User: The target is a YCII-related domain-containing protein: MSTSAPQTPTKLIVLAAFVRDEEGELRPAFEPQECQSEIQAKHRAMLMASGGAYAGVLSWWREADLINGEFGEPVEIYRWGEVPEME

The starting nanobody, numbered sequentially along its chain, is: QLQLQESGPGLVKPSETLSLTCTVSGGSSSYYLILYGWIRQPPGKGLEWIGHIDHYGSTKYNPSLENRVTISVDTSKNQFSLKLSSVTAADTAVYYCARWDFDFGTPGATMTIYRGQGTLVTVSS

Computed backbone of the complex, before any changes:
Amino acid sequence: MSTSAPQTPTKLIVLAAFVRDEEGELRPAFEPQECQSEIQAKHRAMLMASGGAYAGVLSWWREADLINGEFGEPVEIYRWGEVPEME
Amino acid sequence: QLQLQESGPGLVKPSETLSLTCTVSGGSSSYYLILYGWIRQPPGKGLEWIGHIDHYGSTKYNPSLENRVTISVDTSKNQFSLKLSSVTAADTAVYYCARWDFDFGTPGATMTIYRGQGTLVTVSS
Repeated sequence: MSTSAPQTPTKLIVLAAFVRDEEGELRPAFEPQECQSEIQAKHRAMLMASGGAYAGVLSWWREADLINGEFGEPVEIYRWGEVPEME
Repeated sequence: QLQLQESGPGLVKPSETLSLTCTVSGGSSSYYLILYGWIRQPPGKGLEWIGHIDHYGSTKYNPSLENRVTISVDTSKNQFSLKLSSVTAADTAVYYCARWDFDFGTPGATMTIYRGQGTLVTVSS
């Protein structure tokens, strides 16, 4: 018998974009965003990639346990251009 | 130093809306994904995630509560809020505001969880 309500791990869907700084280093263009769905994330990432403002765009998700502070493995949604290695 | 402080009424009548505000002070800007949100703990039970909002206003809610929950952010006041509608005695709990910072650096991701001291909200006639 369970003594607590089941917790569904939340799917943390992230969209990030990158630019090169003055020293040529690849840096996040802004604070990464959480997306509502993989479809939304991919759509936004493709628009960012086609828009010309960024050197690279990356989107991925992980399952996250926001109570216990645990992550699942990353799953890539979309990649374009110059992005840092994400493990 | 980052601080989170809950404020709002500690007593709410059944069927009414529970409304809490969290004031964020301290901390610095970062390139991490930062989520703000709420966790609660009913008496004698475990912690329950209610929902969260990012800096840009994108929200996610616990499916068991999502039809009654609204979380919003006011960046000009460094505040975010919870509204939980149509409360019953089952909503009596200690409510914590929280911030999650996600560092997706190599070789692995890390999550840092900041939580306020909590405020008891009692739903009672």

All structures and binding outcomes here are computed, not measured.

Does Leu33Ile/Phe104Tyr leave the target bound more firmly than the starting design, our baseline, does?

Reply: No, less firmly, by prediction. In CDR1, Ile33 gains target Val14 but gives up Leu12 and Gln33. In CDR3, Phe104 lies against target Val14, Trp60 and Phe71, while tyrosine keeps only Trp60. Its hydroxyl may suit that nonpolar patch poorly, though either change could be responsible.

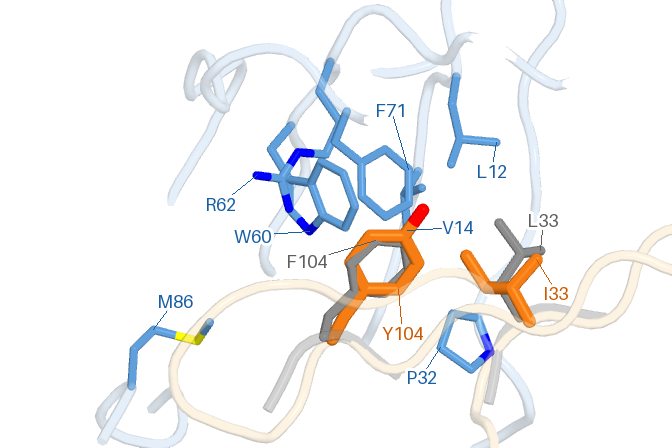
Phe104Tyr and Leu33Ile, with old side chains gray, new ones orange, and target residues including Val14, Trp60 and Phe71 blue. These views use one predicted model apiece and draw its polar contacts as dashes; the description keeps to bonds found in a majority of the models.

User: Which way does Trp100Val/Ala109Pro shift affinity?

Reply: Downward; predicted affinity drops. Binder Trp100 rests against target Leu66 and hydrogen-bonds to its backbone, whereas valine has no side-chain donor and hardly reaches it. Binder position 109 trades target Phe71 for Met86. Losing the tryptophan is a plausible cause, but this pair doesn't isolate it.

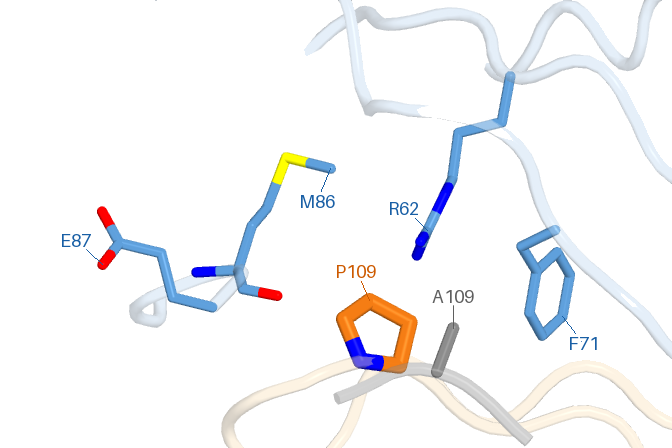
Ala109Pro with target Arg62, Phe71, Met86 and Glu87.

User: I need a binder at least as good as the baseline. Does Tyr32Leu/Gly105Leu clear that bar?

Reply: Yes, it is predicted to surpass it, and becomes the baseline. Binder Gly105 has no lasting contact, while leucine reaches target Pro28 and Pro84, probably burying more nonpolar surface. Binder position 32 only grazes target Glu31 and Pro32 with either side chain. The contacts point to Leu105, although the two effects can't be separated.

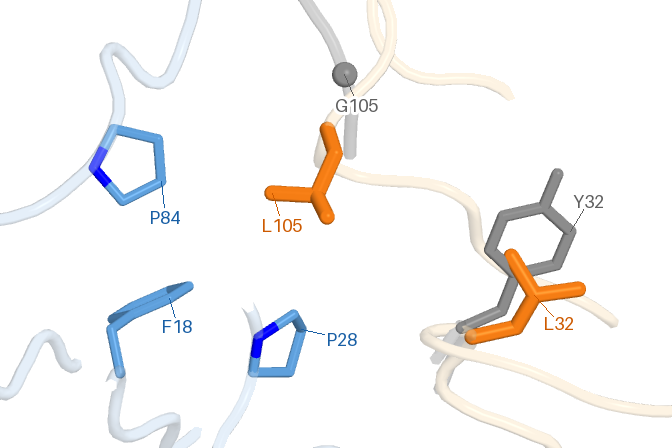
Gly105Leu and Tyr32Leu with target Phe18, Pro28 and Pro84.

User: Assume Phe102Met is introduced. Is binding predicted to drop?

Reply: No, it's predicted to stay about level. Binder Phe102 touches target Leu12 and Leu66; methionine keeps Leu12 and exchanges Leu66 for Phe71. One hydrophobic contact seems to substitute for another, and the baseline keeps Phe102.

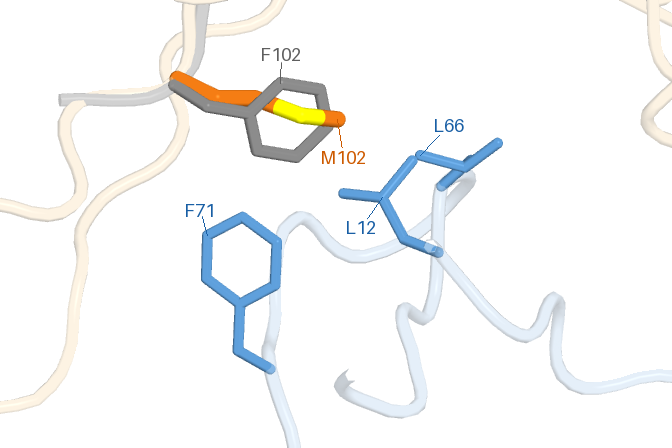
Phe102Met with target Leu12, Leu66 and Phe71.

User: I'm curious whether Ser58Asp/Ile113Pro holds the target more firmly than the baseline.

Reply: No, the modelled hold is weaker. Ser58 in CDR2 hydrogen-bonds to target Gln36 and the backbone of Glu34. Aspartate loses both bonds and brings a negative charge near that glutamate. Proline at binder position 113 loses isoleucine's contact with target Gly69 and constrains the backbone, so both changes may contribute.

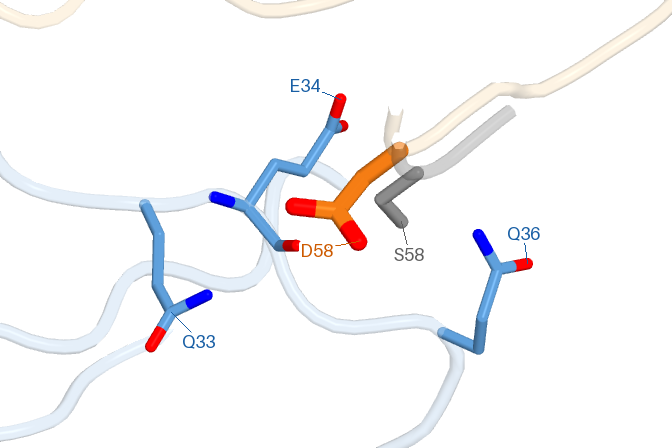
Ser58Asp with target Gln33, Glu34 and Gln36.

User: Predict the direction in which Ser30Ile shifts affinity.

Reply: Upward; affinity is expected to rise, and Ile30 joins the baseline. Serine at this CDR1 position makes no stable contact, whereas isoleucine meets the ring of target Phe30, a natural partner for a nonpolar side chain. Binder Tyr31 also gains a hydrogen bond to target Arg27, and binder Leu105 reaches target Phe18, so part of the benefit may be indirect.

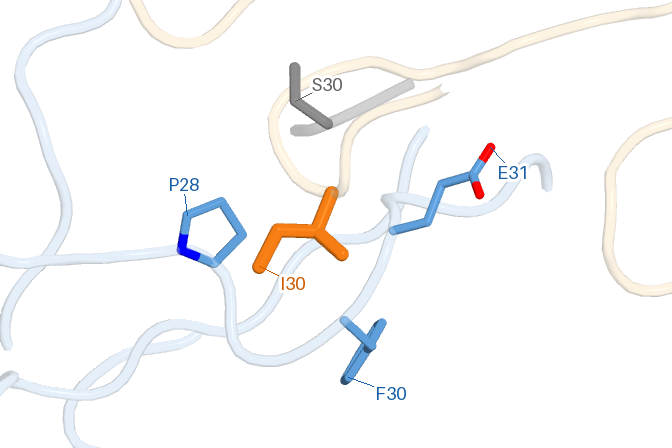
Ser30Ile with target Pro28, Phe30 and Glu31.

User: Is Phe102Leu/Pro107Gly at least as good as the baseline?

Reply: Yes, it's predicted to be better, and both changes carry forward. Binder position 102 moves from target Leu12 and Leu66 to Phe71, and binder Ala109 picks up target Arg62. Neither residue at binder position 107 engages the target steadily. Glycine might let CDR3 settle differently, but the contacts don't clearly explain the gain.

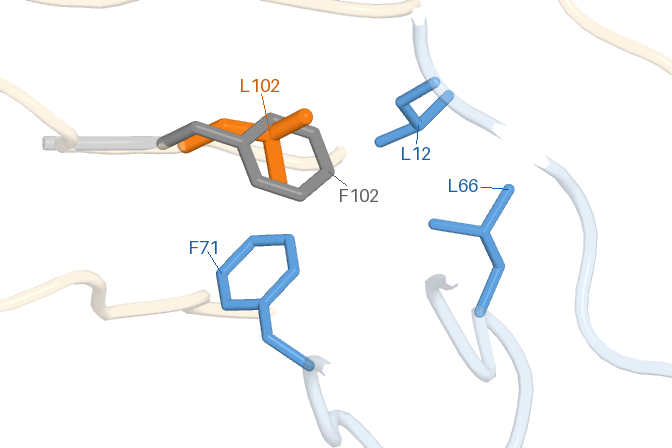
Phe102Leu with target Leu12, Leu66 and Phe71.

User: With Ile30His/Phe104Met, is binding predicted to drop?

Reply: Yes, it's predicted to drop. Binder Ile30 sits against target Pro28 and Phe30, and the more polar histidine loses both. Binder Met104 keeps phenylalanine's target partners, Val14, Trp60, Arg62 and Phe71. That makes position 30 the more visible loss, though methionine may also fill its site less well than a ring.

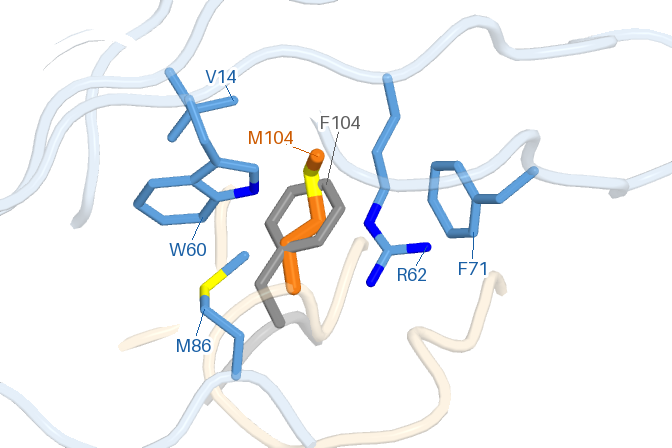
Phe104Met with target Val14, Trp60, Arg62 and Phe71.

User: Does Leu33Pro/Ala109Gly grip the target more firmly than the baseline?

Reply: No, the predicted grip is far weaker. Binder Pro33 retains target Val14 and Pro32 but loses Gln33, and nearby binder Ile30 comes away from target Pro28 and Phe30, suggesting that proline distorts CDR1. Without alanine's methyl group, binder position 109 only skims target Arg62 and Phe71. Both loops therefore give up contacts.

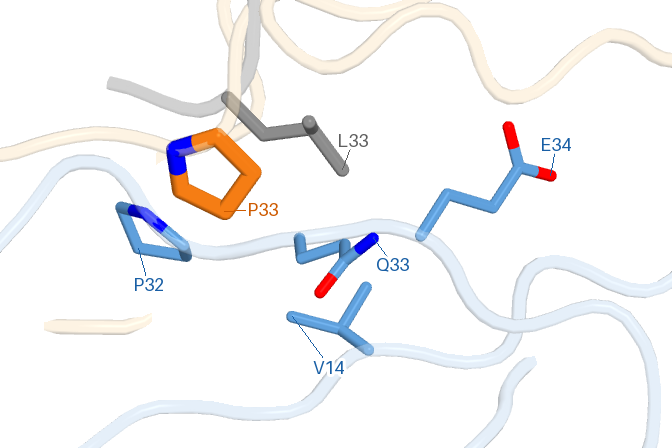
Leu33Pro with target Val14, Pro32, Gln33 and Glu34.

User: In which direction does Asp54Asn move affinity?

Reply: Neither; computed affinity is about unchanged, and the baseline stands. Asparagine loses the hydrogen bond from binder Asp54 to the backbone of target Glu34, and its CDR2 neighbours Tyr56 and Ser58 lose bonds to the target backbone too. New contacts, from binder His52 to target Glu34 and binder Phe104 to target Leu12, may compensate.

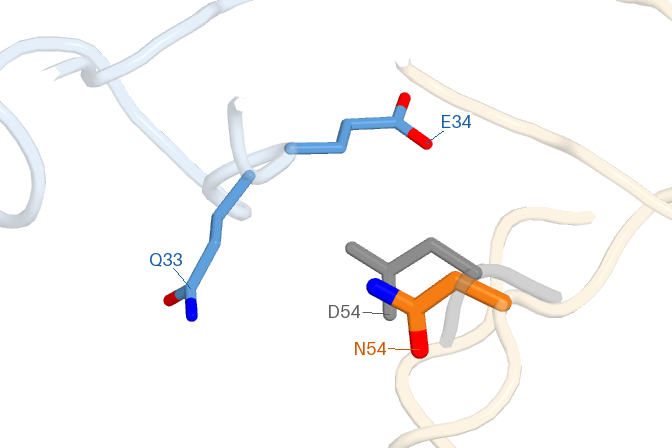
Asp54Asn with target Gln33 and Glu34.

User: Does Phe104Ser/Gly108His meet the standard the baseline sets?

Reply: No, it's predicted to fall short. Small, polar serine at binder position 104 keeps target Trp60 but loses Val14, Arg62 and Phe71, probably leaving that patch poorly covered. Histidine also forfeits the backbone hydrogen bond that binder Gly108 makes to target Glu87. Either loss could matter.

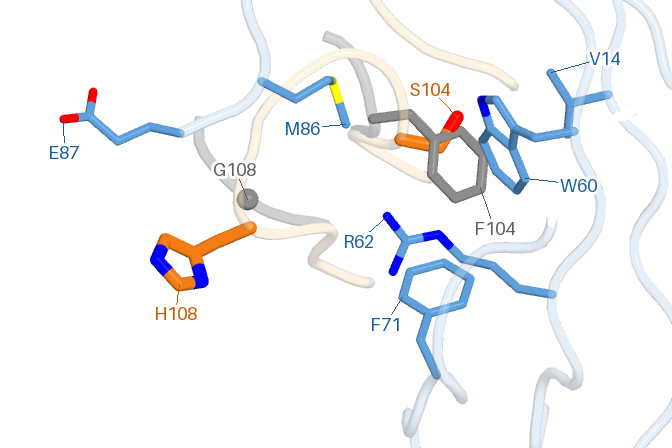
Phe104Ser and Gly108His with target Val14, Trp60, Arg62, Phe71 and Glu87.

User: Suppose the variant is Ile30Tyr/Phe104Leu. Does predicted binding drop?

Reply: Yes, predicted binding drops sharply. Binder Tyr30 keeps target Phe30 but exchanges Pro28 for Glu31. Binder Leu104 still meets target Val14, Trp60 and Phe71 but misses Arg62, and binder Leu33 slips off target Val14. Shape may matter as much as hydrophobicity, though these modest shifts don't fully explain so large a fall.

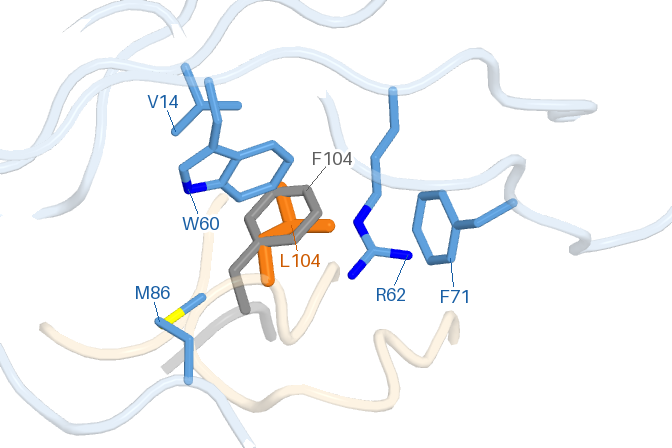
Phe104Leu with target Val14, Trp60, Arg62 and Phe71.

User: I'd like to know whether Ile30His/Lys60Glu binds more firmly than the baseline.

Reply: No, it's modelled to bind much less firmly. Lys60 in CDR2 forms a salt bridge with target Glu34 and a hydrogen bond to the backbone of target Lys11. Glutamate loses both and sets like charges side by side. Binder His30 again loses isoleucine's contacts, so repulsion probably compounds a loss of packing.

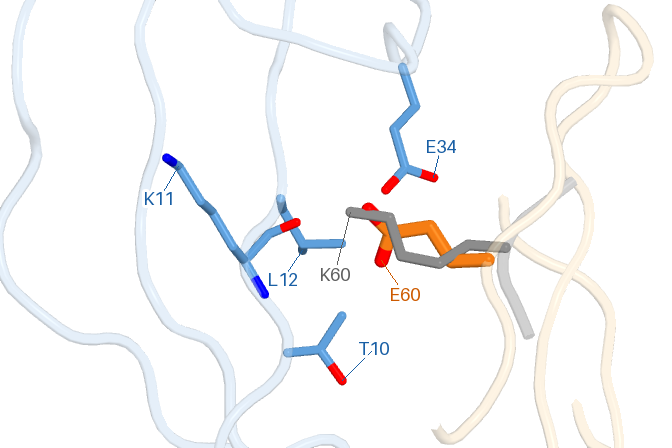
Lys60Glu with target Thr10, Lys11, Leu12 and Glu34.

User: Which way does Trp100Val alone shift affinity?

Reply: Steeply downward, by prediction. Valine loses the hydrogen bond to the backbone of target Leu66 and most of the contact with that residue. Binder Leu102 and Phe104 both part from target Phe71, and Phe104 also leaves target Arg62. This single change isolates the tryptophan's importance and suggests that its bulk also positions the neighbouring CDR3 residues.

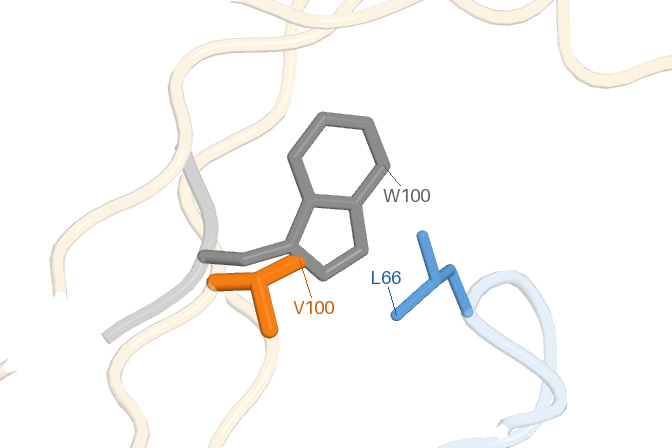
Trp100Val with target Leu66.

User: If I need to at least equal the baseline, will Tyr56His do?

Reply: Yes, it roughly matches it in predicted binding, though the baseline keeps tyrosine. Histidine at this CDR2 position stays against target Gln33 but loses contact with target Glu31, including the hydrogen bond to its backbone. Those interactions appear to add little.

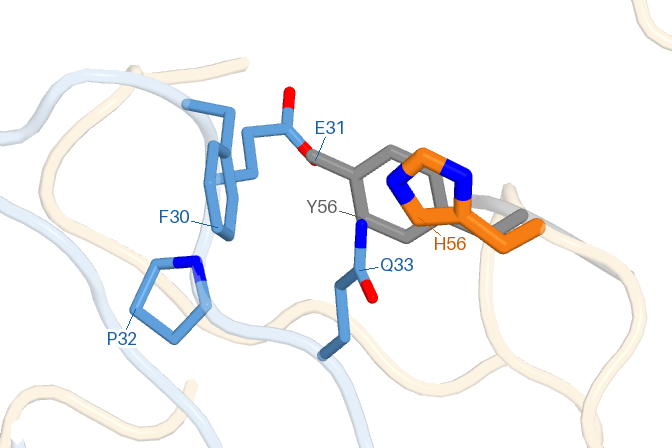
Tyr56His with target Phe30, Glu31, Pro32 and Gln33.

User: Assume Ile30Ser/Trp100Val is introduced. Is binding expected to drop?

Reply: Yes, a large drop is expected. Returning binder position 30 to serine gives up target Pro28 and Phe30, while binder Val100 again scarcely reaches target Leu66. Binder Leu35 and His52 now touch that leucine, apparently without making up the loss. This agrees with the single changes at both positions.

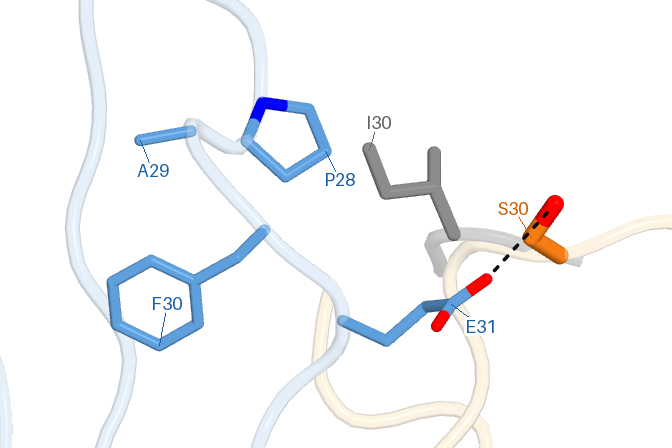
Ile30Ser with target Pro28, Ala29, Phe30 and Glu31.

User: Does Leu33Lys/Phe104Trp leave the target more firmly bound than the baseline does?

Reply: No, far less firmly in the prediction. Binder Lys33 gains a salt bridge with target Glu31 and a hydrogen bond to the backbone of Pro32, but leaves Val14 and Gln33. The bulkier binder Trp104 keeps target Trp60 while shifting from Val14, Arg62 and Phe71 to Ala16, Phe18 and Pro32. Binder Lys60 also loses its salt bridge with target Glu34. The new interactions seem a poor exchange for those displaced.

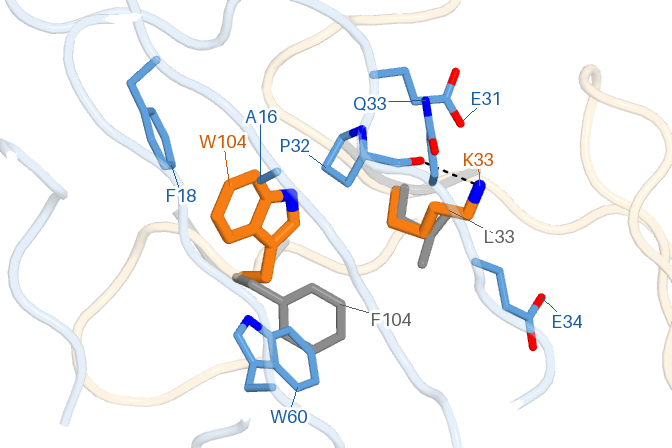
Phe104Trp and Leu33Lys with target Ala16, Phe18, Glu31, Pro32 and Trp60.

User: Which design is best overall?

Reply: The baseline carrying Ser30Ile/Tyr32Leu/Phe102Leu/Gly105Leu/Pro107Gly is predicted to bind far better than the start, with a confidently modelled interface. Its sequence is: QLQLQESGPGLVKPSETLSLTCTVSGGSSIYLLILYGWIRQPPGKGLEWIGHIDHYGSTKYNPSLENRVTISVDTSKNQFSLKLSSVTAADTAVYYCARWDLDFLTGGATMTIYRGQGTLVTVSS

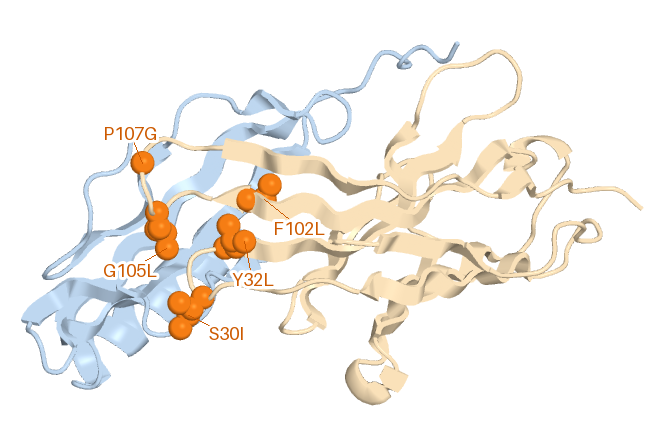
The whole final complex, with the target pale blue, the binder pale orange, and side chains that differ from the start as orange spheres.

User: What does this target want from a binder?

Reply: The predictions favor a hydrophobic CDR3, with Trp100 supplying both bulk and a hydrogen bond at target Leu66. They also favor binder Phe104 against target Val14, Trp60, Arg62 and Phe71: every variant replacing it fares worse, though always alongside another change. Aliphatic side chains suit binder position 30, where isoleucine meets target Pro28 and Phe30, and probably positions 33 and 105, where leucines reach target Val14 and Phe18 respectively. Binder position 102 accepts several hydrophobic residues.

In CDR2, the predictions favor polar partners for target Glu34 and Gln36, namely positively charged Lys60 and hydrogen-bonding Ser58, although that evidence comes from paired changes. Binder positions 54 and 56 tolerate asparagine and histidine respectively.

They argue against shrinking binder Trp100 or returning Ile30 to serine. With less certainty about individual causes, they also disfavor new acidic residues near target Glu34, histidine or tyrosine at binder position 30, and proline at binder positions 33, 109 or 113.